# Designing a minibinder against a Xanthomonas winged helix-turn-helix domain

An arginine, long and positively charged, sits on the loop between two strands of the target, a winged helix-turn-helix domain-containing protein from Xanthomonas. The site runs from this loop across neighboring helices. All structures and binding effects described here are computed, not measured.

Target sequence: MLLYESLATQLRQQIEGGTLRAGERLPSIRQLAANHGISTATAVQACLQLEREGRVQARPRSGYFVRTTASALPVATPAMRRRKPGMADHPALQRVL

Starting binder, 65 residues in three helices: QNPYEDDPGNPGYVMVEAIEEQMKKKGISPKISRRIVRFFRRMLRSPKLYDEGYRMAKQFFLSLQ

Modelled complex:
């Protein structure tokens, strides 16, 4: 199991078990990384997996929060059909480079 | 110096840090990496652009995985 999958599984279990309640703020990404001995990127990836599953939501300048509604449906990954090699396929970002 | 970079609860700041880490790991040049980081930080500093900047940064981070 990859490091980010392990963290995502632990957090998912805390959400499903009620240890992290709906509307509650997750520990910061930096705290998660430090507490689990992982990189910031790994901790971000775990939180993004939970966000894709509908379990948490990023709030501007505030952090990641447990959503009040659990996802009932599996969600296909956004990149499943679009394996683009261009690093970023956002026109505004391409202009910066 | 960027107040949003120092906020440990700010998902945008942490996302840009994660992007920078992944670009370094993939061997992307420091000059290109700084331009990309600067671009996202500018969007995230603007209240009008924060949500769009966060969404773009998330998609870019995932493209690096």
């Amino acid at each position: 199991m990859l490091l980010y999958e392990s963290l995502a599984t632990q957090l998912r279990q805390q959400i499903e078990g009620g240890t992290l309640r709906a509307g509650e703020r997750l520990p910061s990404i930096r705290q998660l990384a430090a507490n689990h001995g992982i990189s910031t990127a790994t901790a971000v990836q775990a939180c993004l997996q939970l966000e894709r599953e509908g379990r948490v939501q990023a709030r501007p300048r505030s952090g990641y929060f447990v959503r009040t509604t659990a996802s009932a449906l599996p969600v296909a990954t956004p990149a499943m059909r679009r394996r683009k090699p261009g690093m970023a396929d956002h026109p505004a970002l391409q202009r910066v480079l | 110096q960027n107040p949003y970079e120092d906020d440990p609860g700010n998902p945008g700041y942490v996302m840009v840090e994660a992007i920078e880490e992944q670009m370094k790991k993939k061997g992307i040049s420091p000059k290109i990496s700084r331009r990309i980081v600067r671009f996202f930080r500018r969007m995230l500093r603007s209240p009008k652009l924060y949500d769009e900047g966060y969404r773009m940064a998330k998609q870019f981070f995932l493209s690096l995985q």

Substitutions always refer to the binder. Each design is made from, and compared with, the best so far, called the working design.

## The target's helical face

The first design is N10T+R45L+F61L. In the binder, N10 rests against target R61, R45 has no steady contact, and F61 covers target A41, V44, Q45 and L48. The combination is predicted to be strongly unfavorable for binding. No reliable pose emerges, possibly because leucine covers less of this largely nonpolar patch.

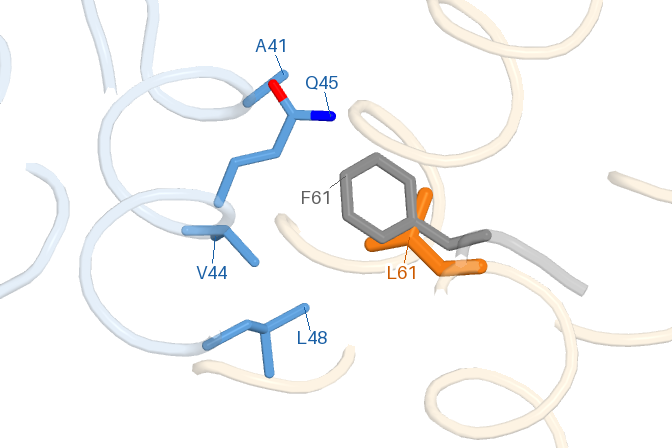
F61L beside target A41, V44, Q45 and L48, with the old side chain gray, the new one orange and target residues blue. The close-ups each come from a single predicted structure, whose polar contacts are dashed; only those that persist from model to model count as bonds in the text.

G9A+S46Y+F61K changes the same phenylalanine, the non-contacting S46, and G9, whose backbone hydrogen-bonds to that of target G63. As far as binding goes, the set is predicted to be highly detrimental. The binder finds no dependable placement, and a charged lysine plausibly suits the patch poorly.

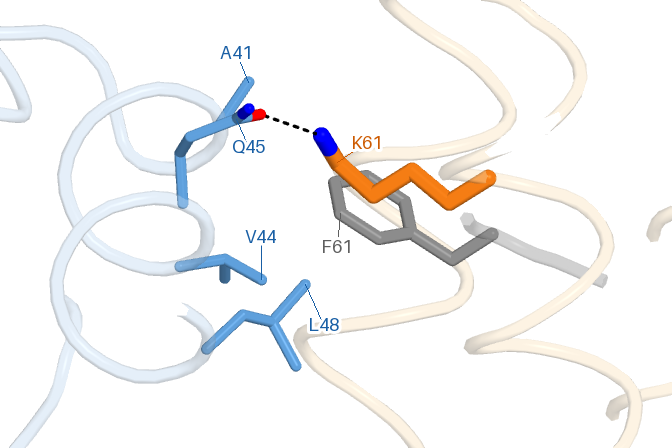
F61K beside target A41, V44, Q45 and L48.

E21N+F61L pairs the leucine with a change at E21, which hydrogen-bonds to the backbone of target A41. For this variant, predicted affinity declines sharply. The pose is again uncertain, and either shortened side chain could be responsible.

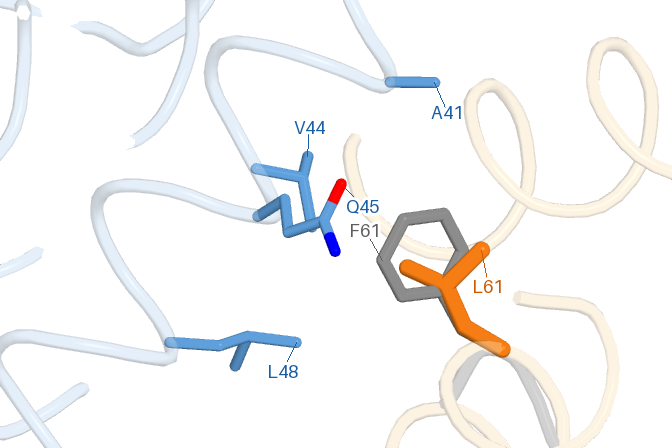
F61L, laid onto the earlier pose, with target A41, V44, Q45 and L48.

## Around target R61

Q1N+Y4N+N10D alters the non-contacting Q1 and two residues lying against target R61: N10, and Y4, which also hydrogen-bonds to it. No clear effect on binding is predicted. D10 stays against the arginine while N4 loses contact, so a helpful negative charge may be offsetting the lost tyrosine.

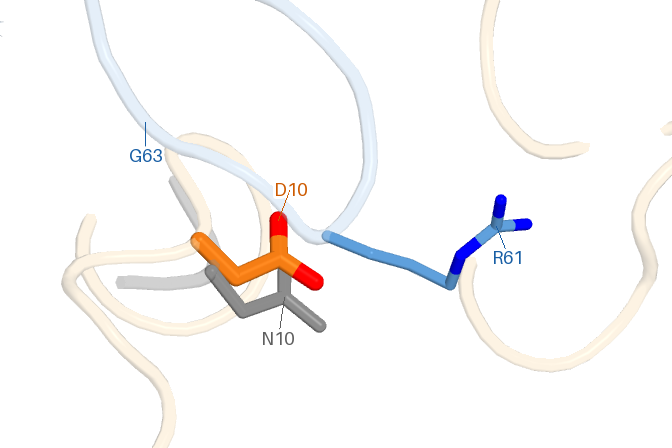
N10D with target R61 and G63.

In P47D+M56F, the proline has no steady partner and the methionine only grazes target A92. The pair is predicted to be neutral for binding. D47 forms a salt bridge with target R61 and F56 meets target H90, but binder Y4 stops packing on R61, which may cancel any gain.

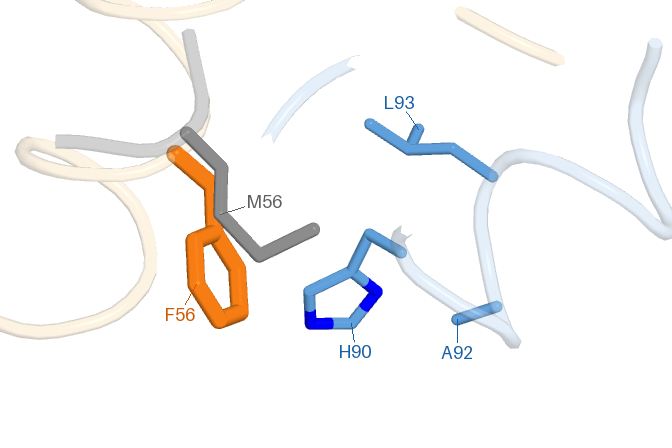
M56F with target H90, A92 and L93.

## The helical face and the target's tail

E21S+F61V replaces the glutamate bonded to target A41 and the ring over target V44 and L48. Modelled affinity falls steeply. No trustworthy pose remains; both replacements are probably too short to reach their former partners.

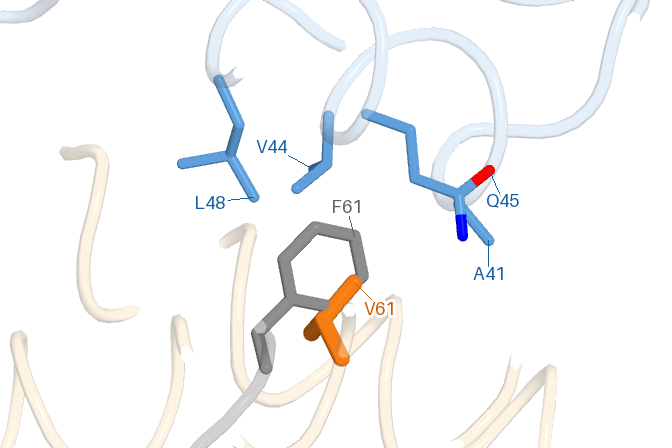
F61V beside target A41, V44, Q45 and L48.

N10Q+E17H+F60I changes the asparagine against target R61, a glutamate that contacts target T40 and salt-bridges target R30, and a phenylalanine on target M87 and L93. The set is predicted to be unfavorable. Q10 and H17 still touch R61 and T40, but the salt bridge is gone and I60 loses the target's tail. Either loss could explain the decline.

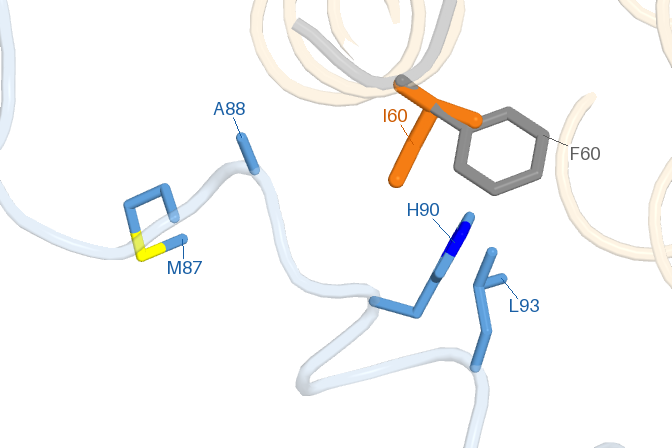
F60I with target M87, A88, H90 and L93.

E21L+Q59H replaces the hydrogen-bond partner of target A41 and a glutamine that brushes target H90. For binding, the pair is expected to be detrimental. H59 remains marginal and L21 only skims target T40. Leucine's side chain cannot hydrogen-bond, which is the likelier cause.

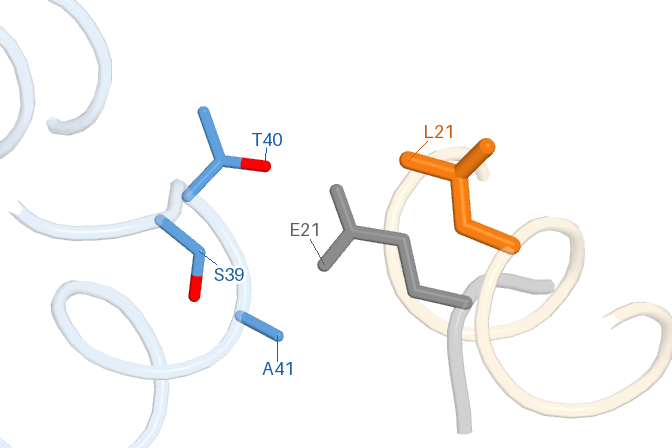
E21L with target S39, T40 and A41.

V14I+F61L enlarges the valine against target I29 and again removes the ring from the helical face. Predicted affinity drops sharply, with no credible pose. Every design containing F61L fares this way, which implicates it, although it never appears alone.

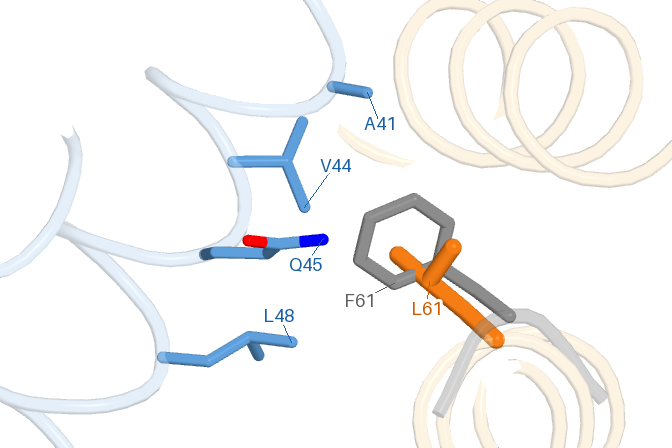
F61L beside target A41, V44, Q45 and L48.

## The target's strands and nearby loops

Q1S+N10D changes the free first residue and the asparagine against target R61. The prediction for binding is favorable, and this becomes the working design. S1 makes no steady contact, whereas D10 salt-bridges R61 and hydrogen-bonds to its backbone. Charge pairing probably drives the gain, though it did not appear when N10D accompanied Q1N+Y4N.

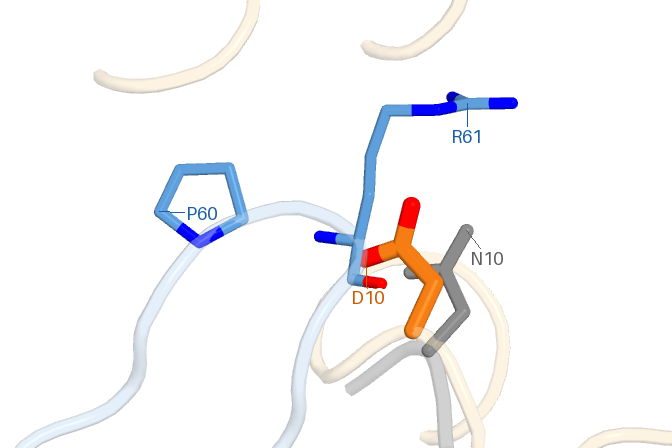
N10D with target P60 and R61.

In P11L+V14A+G53A, the proline lies on target A58, R59, G63 and Y64, the valine touches target I29, and the glycine has no steady contact. As far as binding goes, the set is predicted to be highly beneficial, and it is carried forward. L11 packs on target A58, P60, G63 and Y64 and forms a backbone hydrogen bond with P60, plausibly using the amide hydrogen that proline lacks. A14 keeps I29, and A53 may stabilize its own helix. Binder E17 and A18 gain contacts with target T40, while D10 loosens from R61. No substitution can be credited alone.

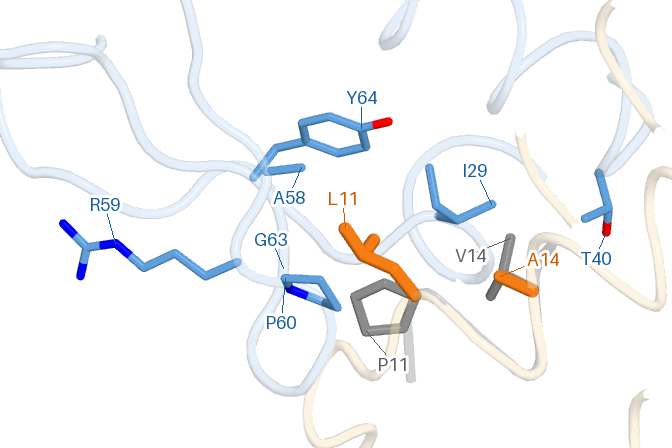
P11L+V14A, with the old binder laid onto the new pose, near target I29, T40, A58, P60 and Y64.

L11R+E21A replaces that leucine and the glutamate, which now hydrogen-bonds to target S39 and the backbone of T40 and A41. The variant's predicted affinity declines steeply. No reliable pose is found, perhaps because nonpolar packing and polar anchoring are disrupted together.

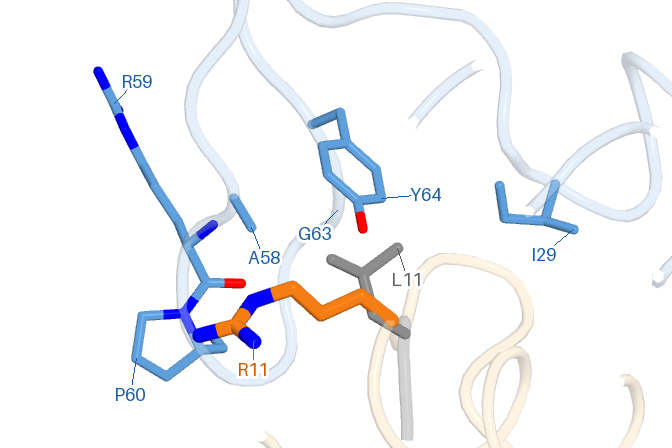
L11R with target I29, A58, P60, G63 and Y64.

L11R+R35M changes the same leucine along with an arginine that has no steady contact. This pair is predicted to be strongly unfavorable. R11 still touches target A58 and Y64 and bonds to the R59 backbone, but loses P60 and G63. Binder Y50 and Y54 also lose contacts with P60. Since M35 stays off the interface, the long, charged R11 is the likely cause.

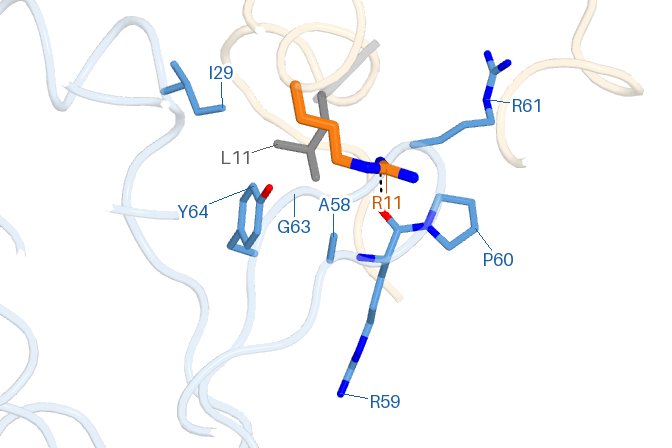
L11R with target A58, R59, P60, G63 and Y64.

P8E+G9Y replaces a proline that grazes target S62 and the glycine bonded to target G63. The change is predicted to benefit binding and enters the working design. E8 hydrogen-bonds to target S28 and Q31, while Y9 keeps the backbone bond and packs on target R25, S28 and S62. Both appear to engage surface that the smaller residues left unused.

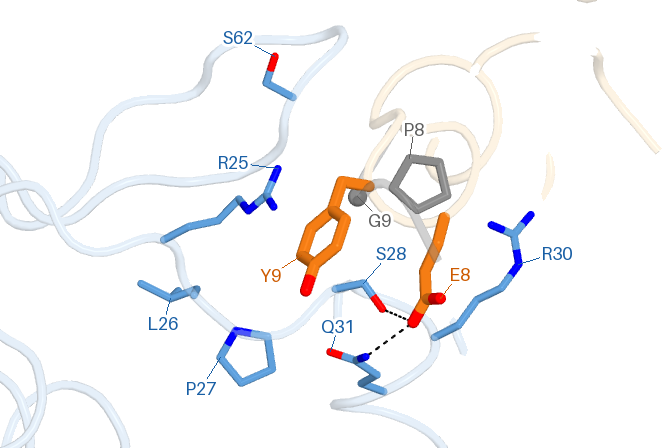
P8E+G9Y with target R25, S28, Q31 and S62.

## Across the site, from target T40 to P60

E17Q+L62Y alters the glutamate hydrogen-bonded to target T40 and the leucine on target L48. Predicted affinity holds steady. Both new residues keep those contacts, suggesting that the T40 bond needs no charge and that position 62 has room for a ring.

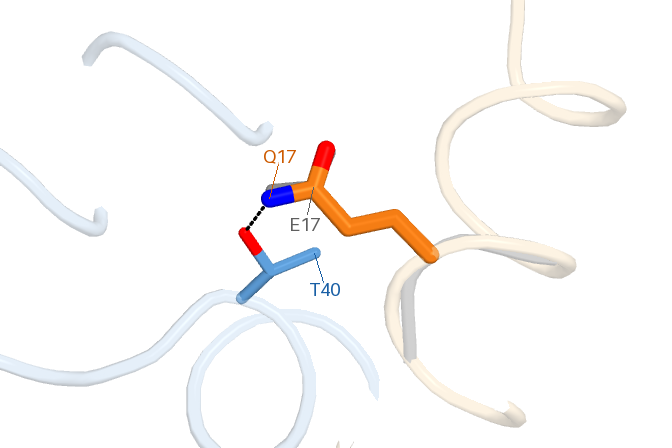
E17Q near target T40, with the old binder laid onto the new pose.

D10E+Y54P+F61W changes an aspartate now only brushing target P60 and R61, a tyrosine on P60, and the phenylalanine on the helical face. The predicted effect is strongly unfavorable. The pose shifts: W61 keeps target Q45 and L48 but loses A41 and V44, and binder E8 leaves target S28. E10 grazes target I29 and R30, and P54 still touches P60. Tryptophan may fit poorly, or proline may distort the binder's third helix.

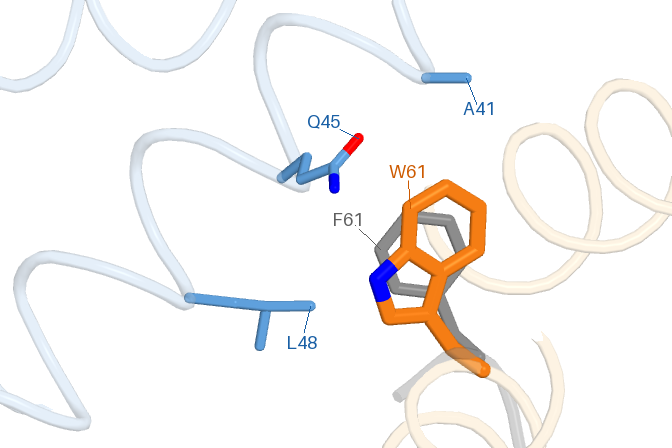
F61W near target A41, Q45 and L48, with the old binder laid onto the new pose.

E8T+E17N+Y50L replaces residues that hydrogen-bond to target S28 and Q31, to T40, and to the P60 backbone, respectively. For binding, the set is predicted to be detrimental. T8 and N17 barely reach S28 and T40, and L50 packs on target P60 and R61 without the bond. The lost hydrogen bonds probably outweigh the contacts that binder M15 and Y54 gain.

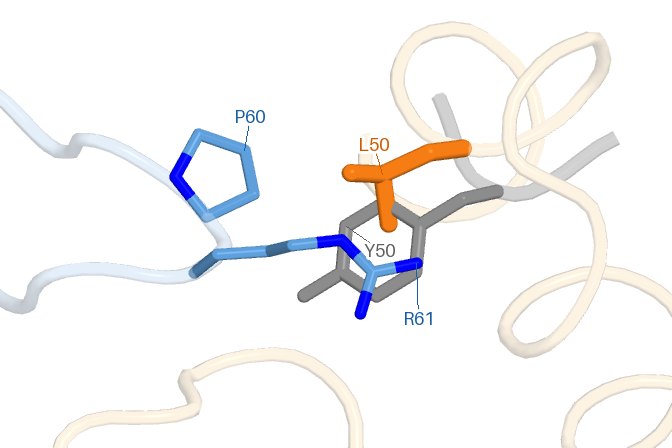
Y50L with target P60 and R61.

In A14V+M15L, the alanine contacts target I29 and the methionine target V44. Modelled affinity is about unchanged. V14 adds target R30, L15 nearly loses V44, and binder E21 releases target T40. These changes may balance.

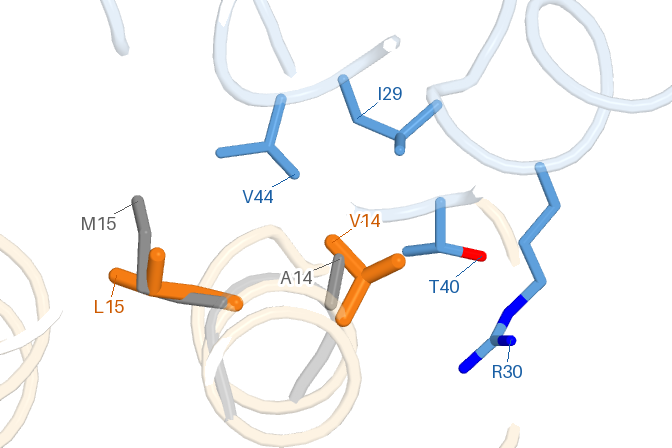
A14V+M15L near target I29, R30, T40 and V44, with the old binder laid onto the new pose.

E17Q+K58E changes the partner of target T40 and a lysine that lies on target L48 and salt-bridges target E51. No clear effect is predicted. Q17 keeps its bond, and E58 stays on L48 but brings a like charge near E51. The contacts do not explain why this is tolerated.

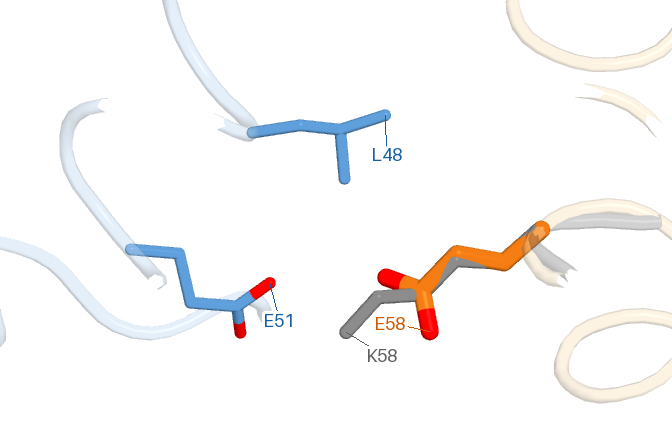
K58E near target L48 and E51, with the old binder laid onto the new pose.

## What the target wants from a binder

The best design carries Q1S+P8E+G9Y+N10D+P11L+V14A+G53A. It is predicted to bind far better than the start, with a confidently modelled interface.

Final sequence: SNPYEDDEYDLGYAMVEAIEEQMKKKGISPKISRRIVRFFRRMLRSPKLYDEAYRMAKQFFLSLQ

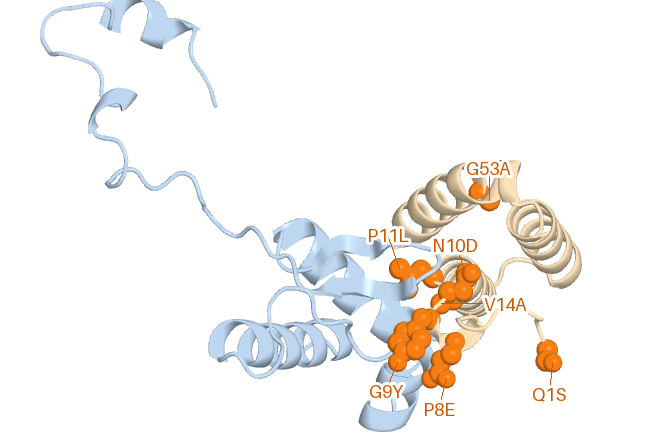
The final complex, with the target pale blue, the binder pale orange and side chains that differ from the start as orange spheres.

The predictions favor two nonpolar anchors on the binder: phenylalanine at 61 over target A41, V44, Q45 and L48, and leucine at 11 against target A58, P60, G63 and Y64. Around them, they favor side chains long enough to hydrogen-bond: glutamate at 8 for target S28 and Q31, glutamate or glutamine at 17 for T40, glutamate at 21 for the T40 and A41 backbone, and tyrosine at 50 for the P60 backbone. Tyrosine at 9 adds packing while preserving the backbone bond to target G63. Aspartate at 10 accompanies an early gain, but in the final model binder D51 supplies the salt bridge to target R61.

Binder positions 14, 15, 58 and 62 appear more permissive. The predictions argue against arginine at 11, any tested replacement of F61, and shorter or nonpolar residues at the hydrogen-bonding positions. Because substitutions always come in combination, each of these preferences remains an inference.